Nanobody substitutions against a bacterial PIN domain-containing protein

Target sequence: MYTLDTNAIIYYLNGDKDAVQFLNKILARPVTLYVSAMVEIELFSSKNVSQIELSNIEAILETTFNVPIDSRVARLAAKLRRDFNIKIPDSAIAATALLTNTTLITRNDKDFRKIPDLKLERI

Starting nanobody, numbered sequentially along the chain: QVQLQESGGGLVQAGGSLRLSCTVSGRLRSNSALGWFRQAAGKGREFVAAMLWGRDSTYHTDSVKGRFTISKDSAKNTMYLQMNSLKPEDTAVYYCAHGNGPFLGVKPQHYPNWGQGTQVTVSS

This is the structural model for those sequences.
């Protein structure tokens, strides 16, 4: 079971070799995928997204469980931010992976590696 | 595993029409992606059009929009590409491709399964 970071989804849609290889493998079978509400904010914040790109983002999100940033997520994210000096978006994403007990899939794992209990898969 | 067979290619005069077929052996899910790509001599595979098999979602690249129409016959497990107002620039090997979805991939890398291709030649 996995949690997807924003950049994992973007690299997949753009056809990046490592992202496509990894995500095609896990999408070929029933697997639980989580996405933080923070990831949803980042995906839909881009100004230069074509209509087909928006439709494809929607299609991917339909196969995932969206995790809201409720008080449990927010307070854990705040603790991660204090303890490891991580920016708010990444701390919310890491908190989501920790609370779902899943492996976080990301390209940019440098800050996430500061969190000792967080399972990571760099793509 | 899904296998794909293209047919309907050939030689046609500019302004003419062809209809390509892609017959799929194996089970297609409603959110399976089926795409048409083309490869001109010495170039990479270029996206043409795609559909989600069991949904109304289709997409055509800008250079073929209004001239090419993707469609299907669910009973025959077959996807079609109706190509009208053909131009010499449309000359290529046309491939059909299959991916598990859930989105309309516009990159060849999104499609793990490919047919062998069918040649379309448009003469001036």
């Amino acid at each position: 079971m996995y949690t997807l970071d924003t950049n994992a989804i973007i690299y997949y849609l753009n056809g990046d070799k490592d992202a496509v290889q990894f995500l095609n493998k896990i999408l070929a079978r029933p697997v639980t995928l989580y996405v933080s509400a923070m990831v949803e904010i980042e995906l839909f914040s881009s100004k230069n997204v074509s209509q087909i790109e928006l439709s494809n983002i929607e299609a991917i999100l339909e196969t995932t469980f969206n995790v809201p940033i409720d008080s449990r997520v927010a307070r854990l994210a705040a603790k991660l931010r204090r303890d490891f000096n991580i920016k708010i978006p990444d701390s919310a994403i890491a908190a989501t992976a920790l609370l779902t007990n899943t492996t976080l899939i990301t390209r940019n794992d440098k800050d996430f590696r500061k969190i000792p209990d967080l399972k990571l898969e760099r793509i | 595993q899904v296998q794909l067979q293209e047919s309907g290619g050939g030689l046609v005069q500019a302004g003419g029409s062809l209809r390509l077929s892609c017959t799929v052996s194996g089970r297609l899910r409603s959110n399976s992606a089926l795409g048409w790509f083309r490869q001109a001599a010495g170039k990479g595979r270029e996206f043409v059009a795609a559909m989600l098999w069991g949904r109304d979602s289709t997409y055509h690249t800008d250079s073929v929009k209004g001239r090419f129409t993707i469609s299907k016959d669910s009973a025959k497990n077959t996807m079609y590409l109706q190509m009208n107002s053909l131009k010499p620039e449309d000359t290529a090997v046309y491939y059909c491709a299959h991916g598990n979805g859930p989105f309309l991939g516009v990159k060849p890398q999104h499609y793990p399964n490919w047919g062998q291709g069918t040649q379309v030649t448009v003469s001036s």

All complexes described here were modelled, and the binding outcomes drawn from them are predictions rather than measurements.

1. G99L came out ahead in the prediction and became the current lead. Gly99, in the nanobody's CDR3, had made no consistent contact, whereas leucine just reached the target's Tyr12 and Asn24. Elsewhere, binder Arg29 and Arg55 gained hydrogen bonds to the backbone of target Leu27 and Glu62, respectively, and binder Pro102 met target Leu33. With so little direct contact, the leucine may have helped mainly by settling the loop.

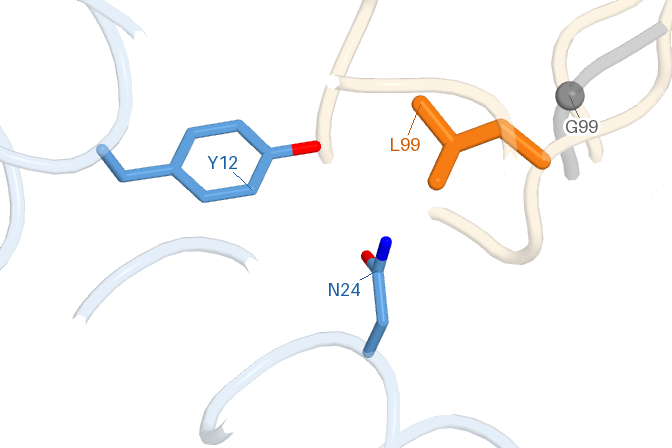
G99L beside target Tyr12 and Asn24, with the old side chain in gray, the new one in orange and the target's residues in blue. Throughout, dashed lines are the polar contacts of just the one model drawn; only those that persist from model to model count as bonds in the text.

2. With L104F, also in CDR3, the modelled interface improved, and the substitution was kept. Leu104 had made a backbone hydrogen bond to target Asn56; phenylalanine instead lay against Ile52, Ser55, Asn56 and Ala59 on a target helix. Covering that surface with a broad ring apparently outweighed the loss of this bond and of the contacts that Arg29, Arg55 and Pro102 had just gained.

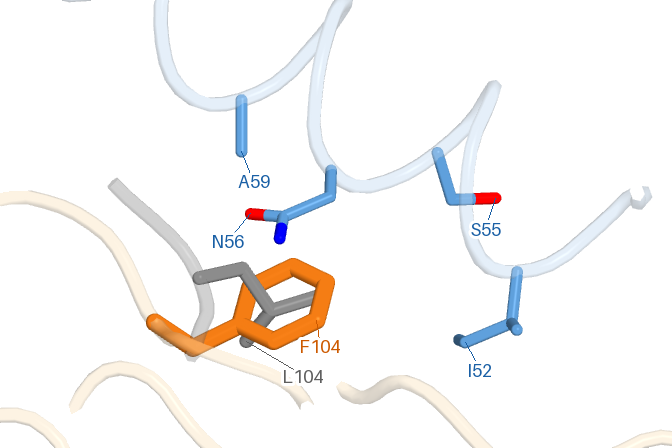
L104F with target Ile52, Ser55, Asn56 and Ala59.

3. F103Y ranked worse and was dropped. In CDR3, Phe103 sat among the target's Tyr12, Leu27, Ala59, Ile60 and Thr63. Tyrosine lost the contact with Thr63 and formed no hydrogen bond, which suggests that its hydroxyl had entered a largely nonpolar pocket without finding a partner.

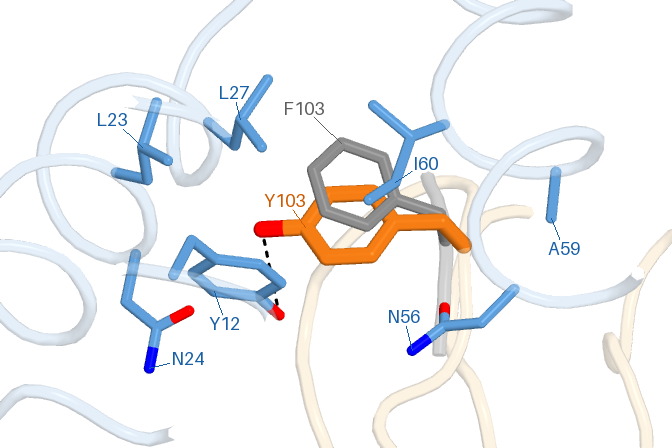
F103Y with target Tyr12, Leu23, Asn24, Leu27, Asn56, Ala59 and Ile60.

4. The calculation favored N100L and V106I together, and both entered the current lead. These CDR3 positions kept their target partners, Ala28 for position 100 and Ile52 for position 106, while the backbone of binder Phe104 regained the hydrogen bond to target Asn56. Each substitution offered more hydrocarbon to a nonpolar neighbor, a plausible benefit, but their contributions could not be separated.

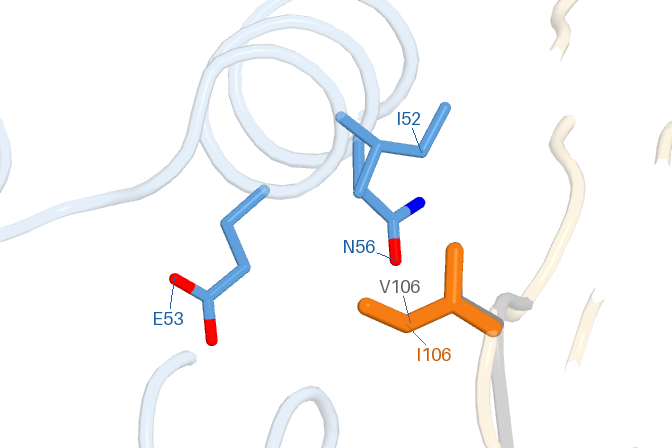
V106I with target Ile52, Glu53 and Asn56.

5. P102Y fell far behind in the prediction and was discarded. Pro102 in CDR3 had nestled against target Leu27 and Thr63, which tyrosine only grazed, and binder Lys107 lost contact with target Gly15. Proline is compact and restricts the backbone, so replacing it probably cost both a close fit and some of the loop's shape.

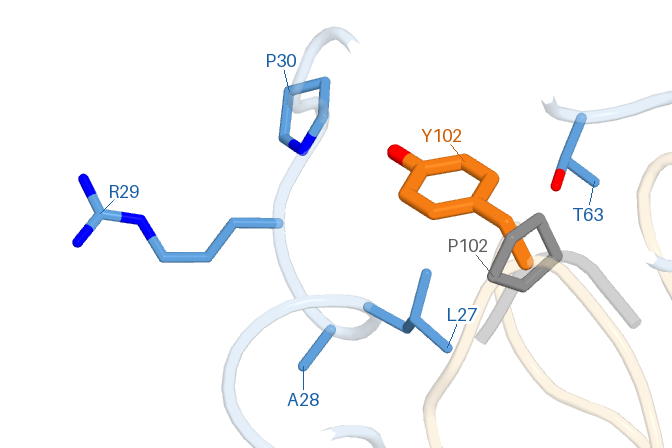
P102Y with target Leu27, Ala28, Arg29, Pro30 and Thr63.

6. R29F with L100I left the ranking essentially unchanged, and neither was kept. The binder's Arg29, in CDR1, had only brushed target Ala28, and phenylalanine found no lasting partner. Isoleucine at 100 met Ala28 just as leucine had. Trading a marginal contact away and exchanging similar aliphatic side chains seemed to matter little.

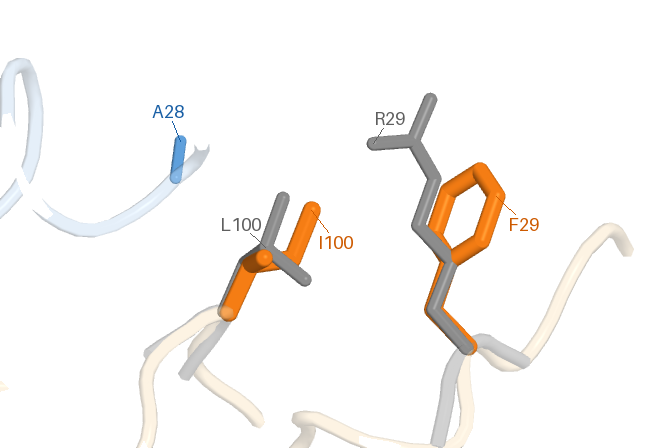
L100I and R29F with target Ala28.

7. L99A combined with P102Q ranked worse, so the current lead stood. Alanine gave up leucine's light contacts with target Tyr12 and Asn24, while glutamine still reached Leu27 and Thr63. Binder Asn31 gained a hydrogen bond to the backbone of target Leu27, and binder His110 met target Val20, but these did not compensate. The shorter side chain at 99, the loss of proline's rigidity, or both could have been responsible.

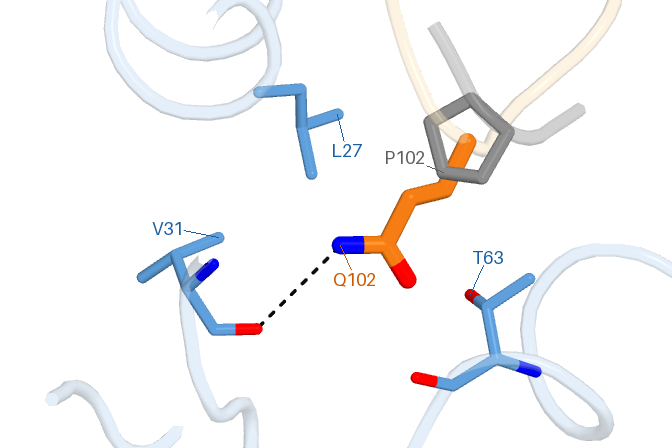
P102Q with target Leu27, Val31 and Thr63.

8. N31W and F103W came out ahead in the prediction and were carried forward together. In CDR1, Asn31 had skimmed target Leu27 and Ala28, whereas tryptophan rested on Pro30 in a target loop. Trp103 gave up phenylalanine's contact with Ala59 but retained Tyr12, Leu27, Ile60 and Thr63, and extended to Leu23 and the strand residues Leu4 and Leu33. It also hydrogen-bonded to Thr63, so the indole offered both a larger nonpolar surface and a polar group with a partner. Binder Tyr59 and Leu99 settled against target Ala59 and Asn24, respectively, while Phe104 lost its backbone hydrogen bond. Fuller occupation of the pocket is an attractive explanation, although Trp31 may have shared in the gain.

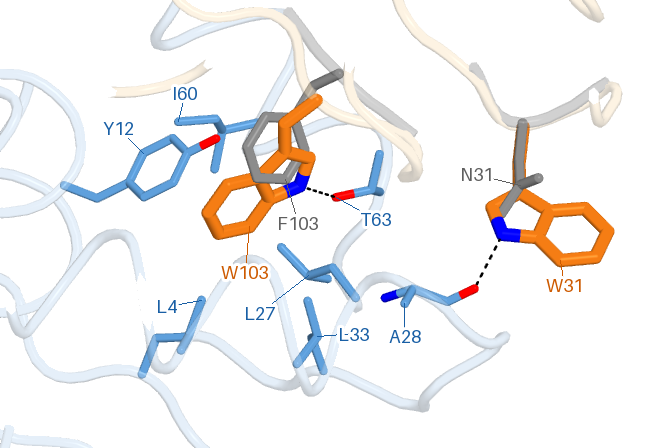
F103W and N31W with target Leu4, Tyr12, Leu27, Ala28, Leu33, Ile60 and Thr63.

9. With W103L, the modelled interface deteriorated sharply, and tryptophan stayed. Leucine reached only target Tyr12 and Ile60, giving up the rest of the pocket and the hydrogen bond to Thr63. Binder Leu99, Lys107 and His110 also lost their contacts with target Asn24, Gly15 and Leu13, respectively. Hydrophobicity alone was evidently insufficient here, and the large ring seemed to anchor the surrounding loop.

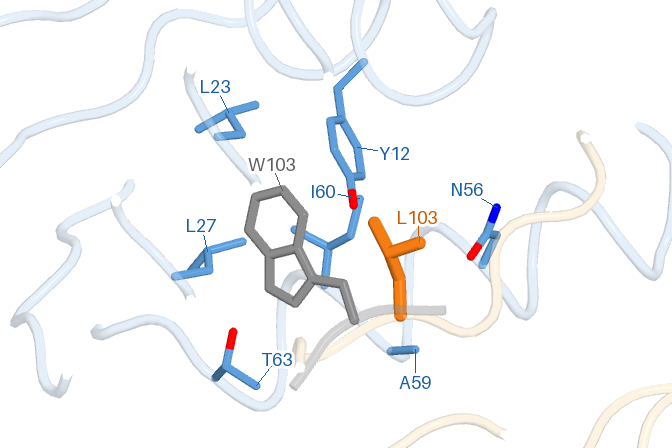
W103L with target Tyr12, Leu23, Leu27, Asn56, Ala59, Ile60 and Thr63.

10. The pair R55Y and G101D was strongly disfavored by the calculation and was not kept. Arg55 in CDR2 had lightly touched target Glu62 and Thr63, while tyrosine made no stable contact. In CDR3, Gly101 had grazed target Leu27; aspartate pressed against it and hydrogen-bonded to Tyr12. Binder Tyr59 and Leu99 meanwhile lost their hold on target Ala59 and Asn24. The new bond may not have repaid the cost of placing a carboxylate against leucine, though removing a positive charge near Glu62 could also have hurt.

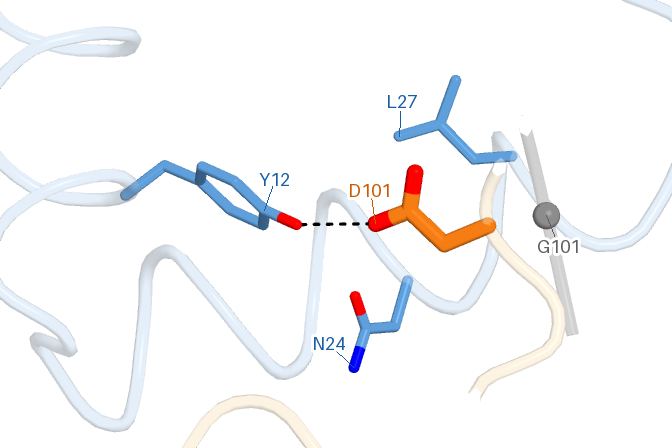
G101D with target Tyr12, Asn24 and Leu27.

11. F104L and I106V, both returns to the starting residues, ranked far worse and were rejected. Leu104 recovered the backbone hydrogen bond to target Asn56 but lost the ring's coverage of Ile52, Ser55, Asn56 and Ala59. Val106 still met target Ile52, and binder Lys107 parted from target Gly15. The result agreed with the preference for phenylalanine in trial 2, although the smaller valine may have added to the loss.

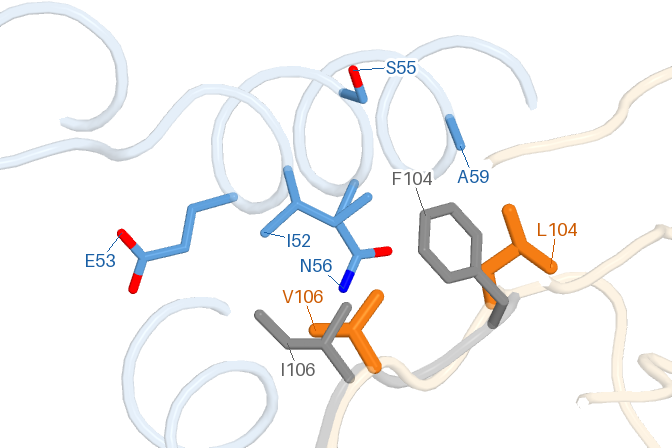
F104L and I106V with target Ile52, Glu53, Ser55, Asn56 and Ala59.

12. G105P came out behind in the prediction, and glycine was retained. Gly105 in CDR3 had made only a faint contact with target Asn56. Proline lay against target Tyr12, and binder His110 gained Val20, but binder Tyr59, Trp103 and Lys107 lost target Ala59, Leu23 and Gly15, respectively. Such scattered losses suggest that the loop needed the backbone freedom or small size of glycine here.

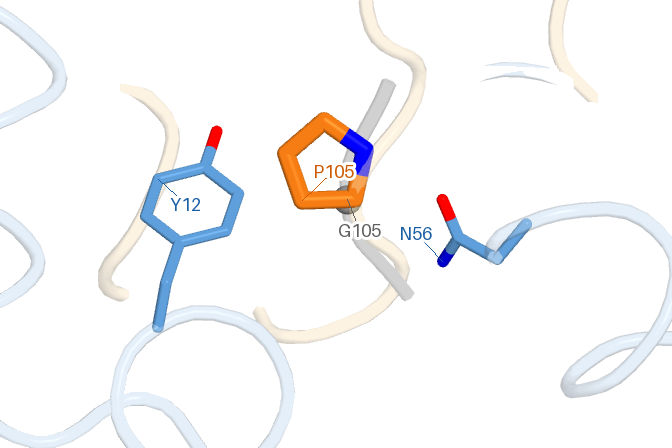
G105P with target Tyr12 and Asn56.

13. L99F with P102I made the modelled interface deteriorate badly, and both were set aside. Leu99 had sat firmly against target Asn24, whereas phenylalanine only skimmed Asn24 and Tyr12. Isoleucine preserved proline's contacts with target Leu27 and Thr63. Binder Trp31 lost target Pro30, and His110 gained Val20. These modest shifts did not fully explain so large a drop. Every design lacking Pro102 had fallen behind, which pointed to a role in loop shape, but a poor fit of Phe99 was also possible.

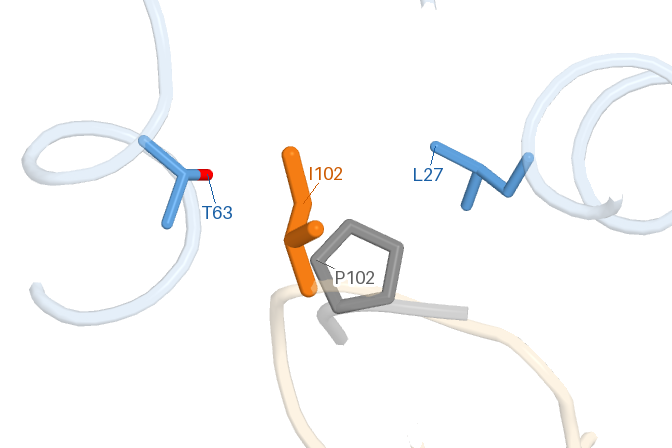
P102I with target Leu27 and Thr63.

14. K107H ranked about level with the current lead and was not adopted. Histidine at this CDR3 position kept lysine's contacts with target Asn14 and Gly15 and added a hydrogen bond to the backbone of Leu13. Binder His110 exchanged target Leu13 for Val20, and Trp103 lost Leu23. The gains and losses may simply have cancelled.

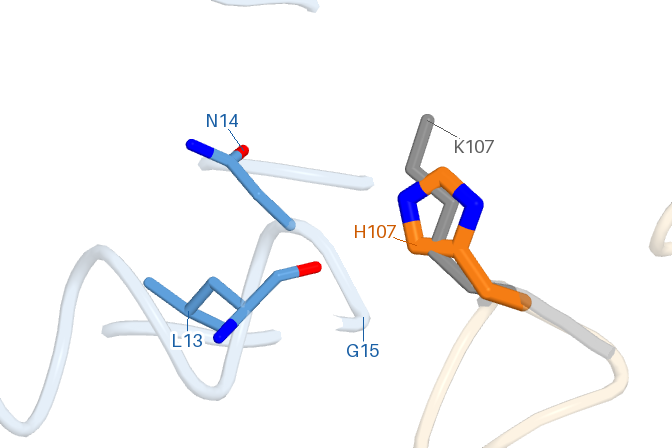
K107H with target Leu13, Asn14 and Gly15.

15. The calculation was largely indifferent to L100V, so leucine remained. Valine still covered target Ala28, and binder Asp62 picked up contact with target Gln51, including a hydrogen bond to its backbone, without evident benefit. As isoleucine had suggested, this small patch seemed to accept aliphatic side chains of different shapes.

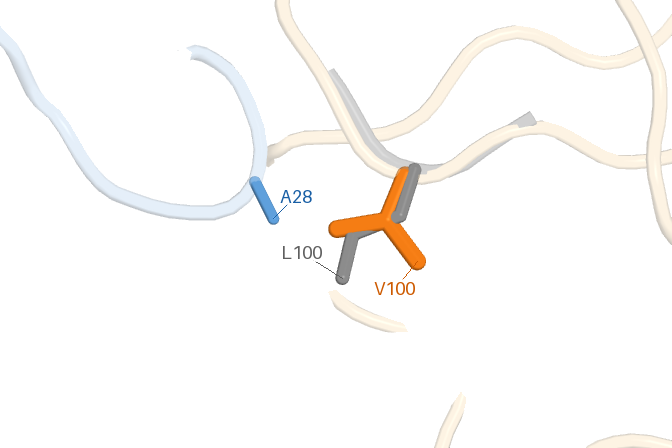
L100V with target Ala28.

The best design was the one from trial 8, carrying N31W, G99L, N100L, F103W, L104F and V106I. It ranked far better than the starting nanobody, and its interface was predicted with confidence.

Final sequence: QVQLQESGGGLVQAGGSLRLSCTVSGRLRSWSALGWFRQAAGKGREFVAAMLWGRDSTYHTDSVKGRFTISKDSAKNTMYLQMNSLKPEDTAVYYCAHLLGPWFGIKPQHYPNWGQGTQVTVSS

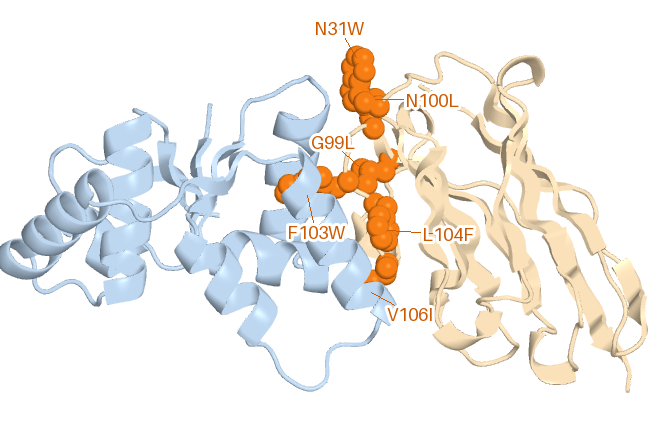
The whole final complex, with the target in pale blue, the binder in pale orange and the side chains that differ from the start as orange spheres.

For this target, the predictions favor a hydrophobic CDR3 built around two aromatic residues. Position 103 is best served by tryptophan, filling the pocket formed by the target's Leu4, Tyr12, Leu23, Leu27, Leu33 and Ile60 and hydrogen-bonding to Thr63. Position 104 favors phenylalanine along the target helix from Ile52 to Ala59, a surface also covered by binder Ile106, Tyr59 and framework Phe47. Pro102, against target Leu27 and Thr63, and Gly105 are worth preserving, probably for the shape they give the loop.

Around this core, the calculation favors leucine at 99 by target Asn24 and accepts leucine, isoleucine or valine at 100 over Ala28. Lysine or histidine serves at 107 beside target Asn14 and Gly15, while binder His110 hydrogen-bonds with target Tyr12 and Asn24. Trp31 on target Pro30 belongs to the best design, though it was never tested alone.

The changes to avoid, by these predictions, are leucine or tyrosine at 103, a return to leucine at 104, replacement of Pro102, and proline at 105. Aspartate at 101, tyrosine at 55, and alanine or phenylalanine at 99 are also suspect, but each was tried only in a pair. An extra hydrogen bond was not enough to improve a design when close nonpolar contacts were lost with it.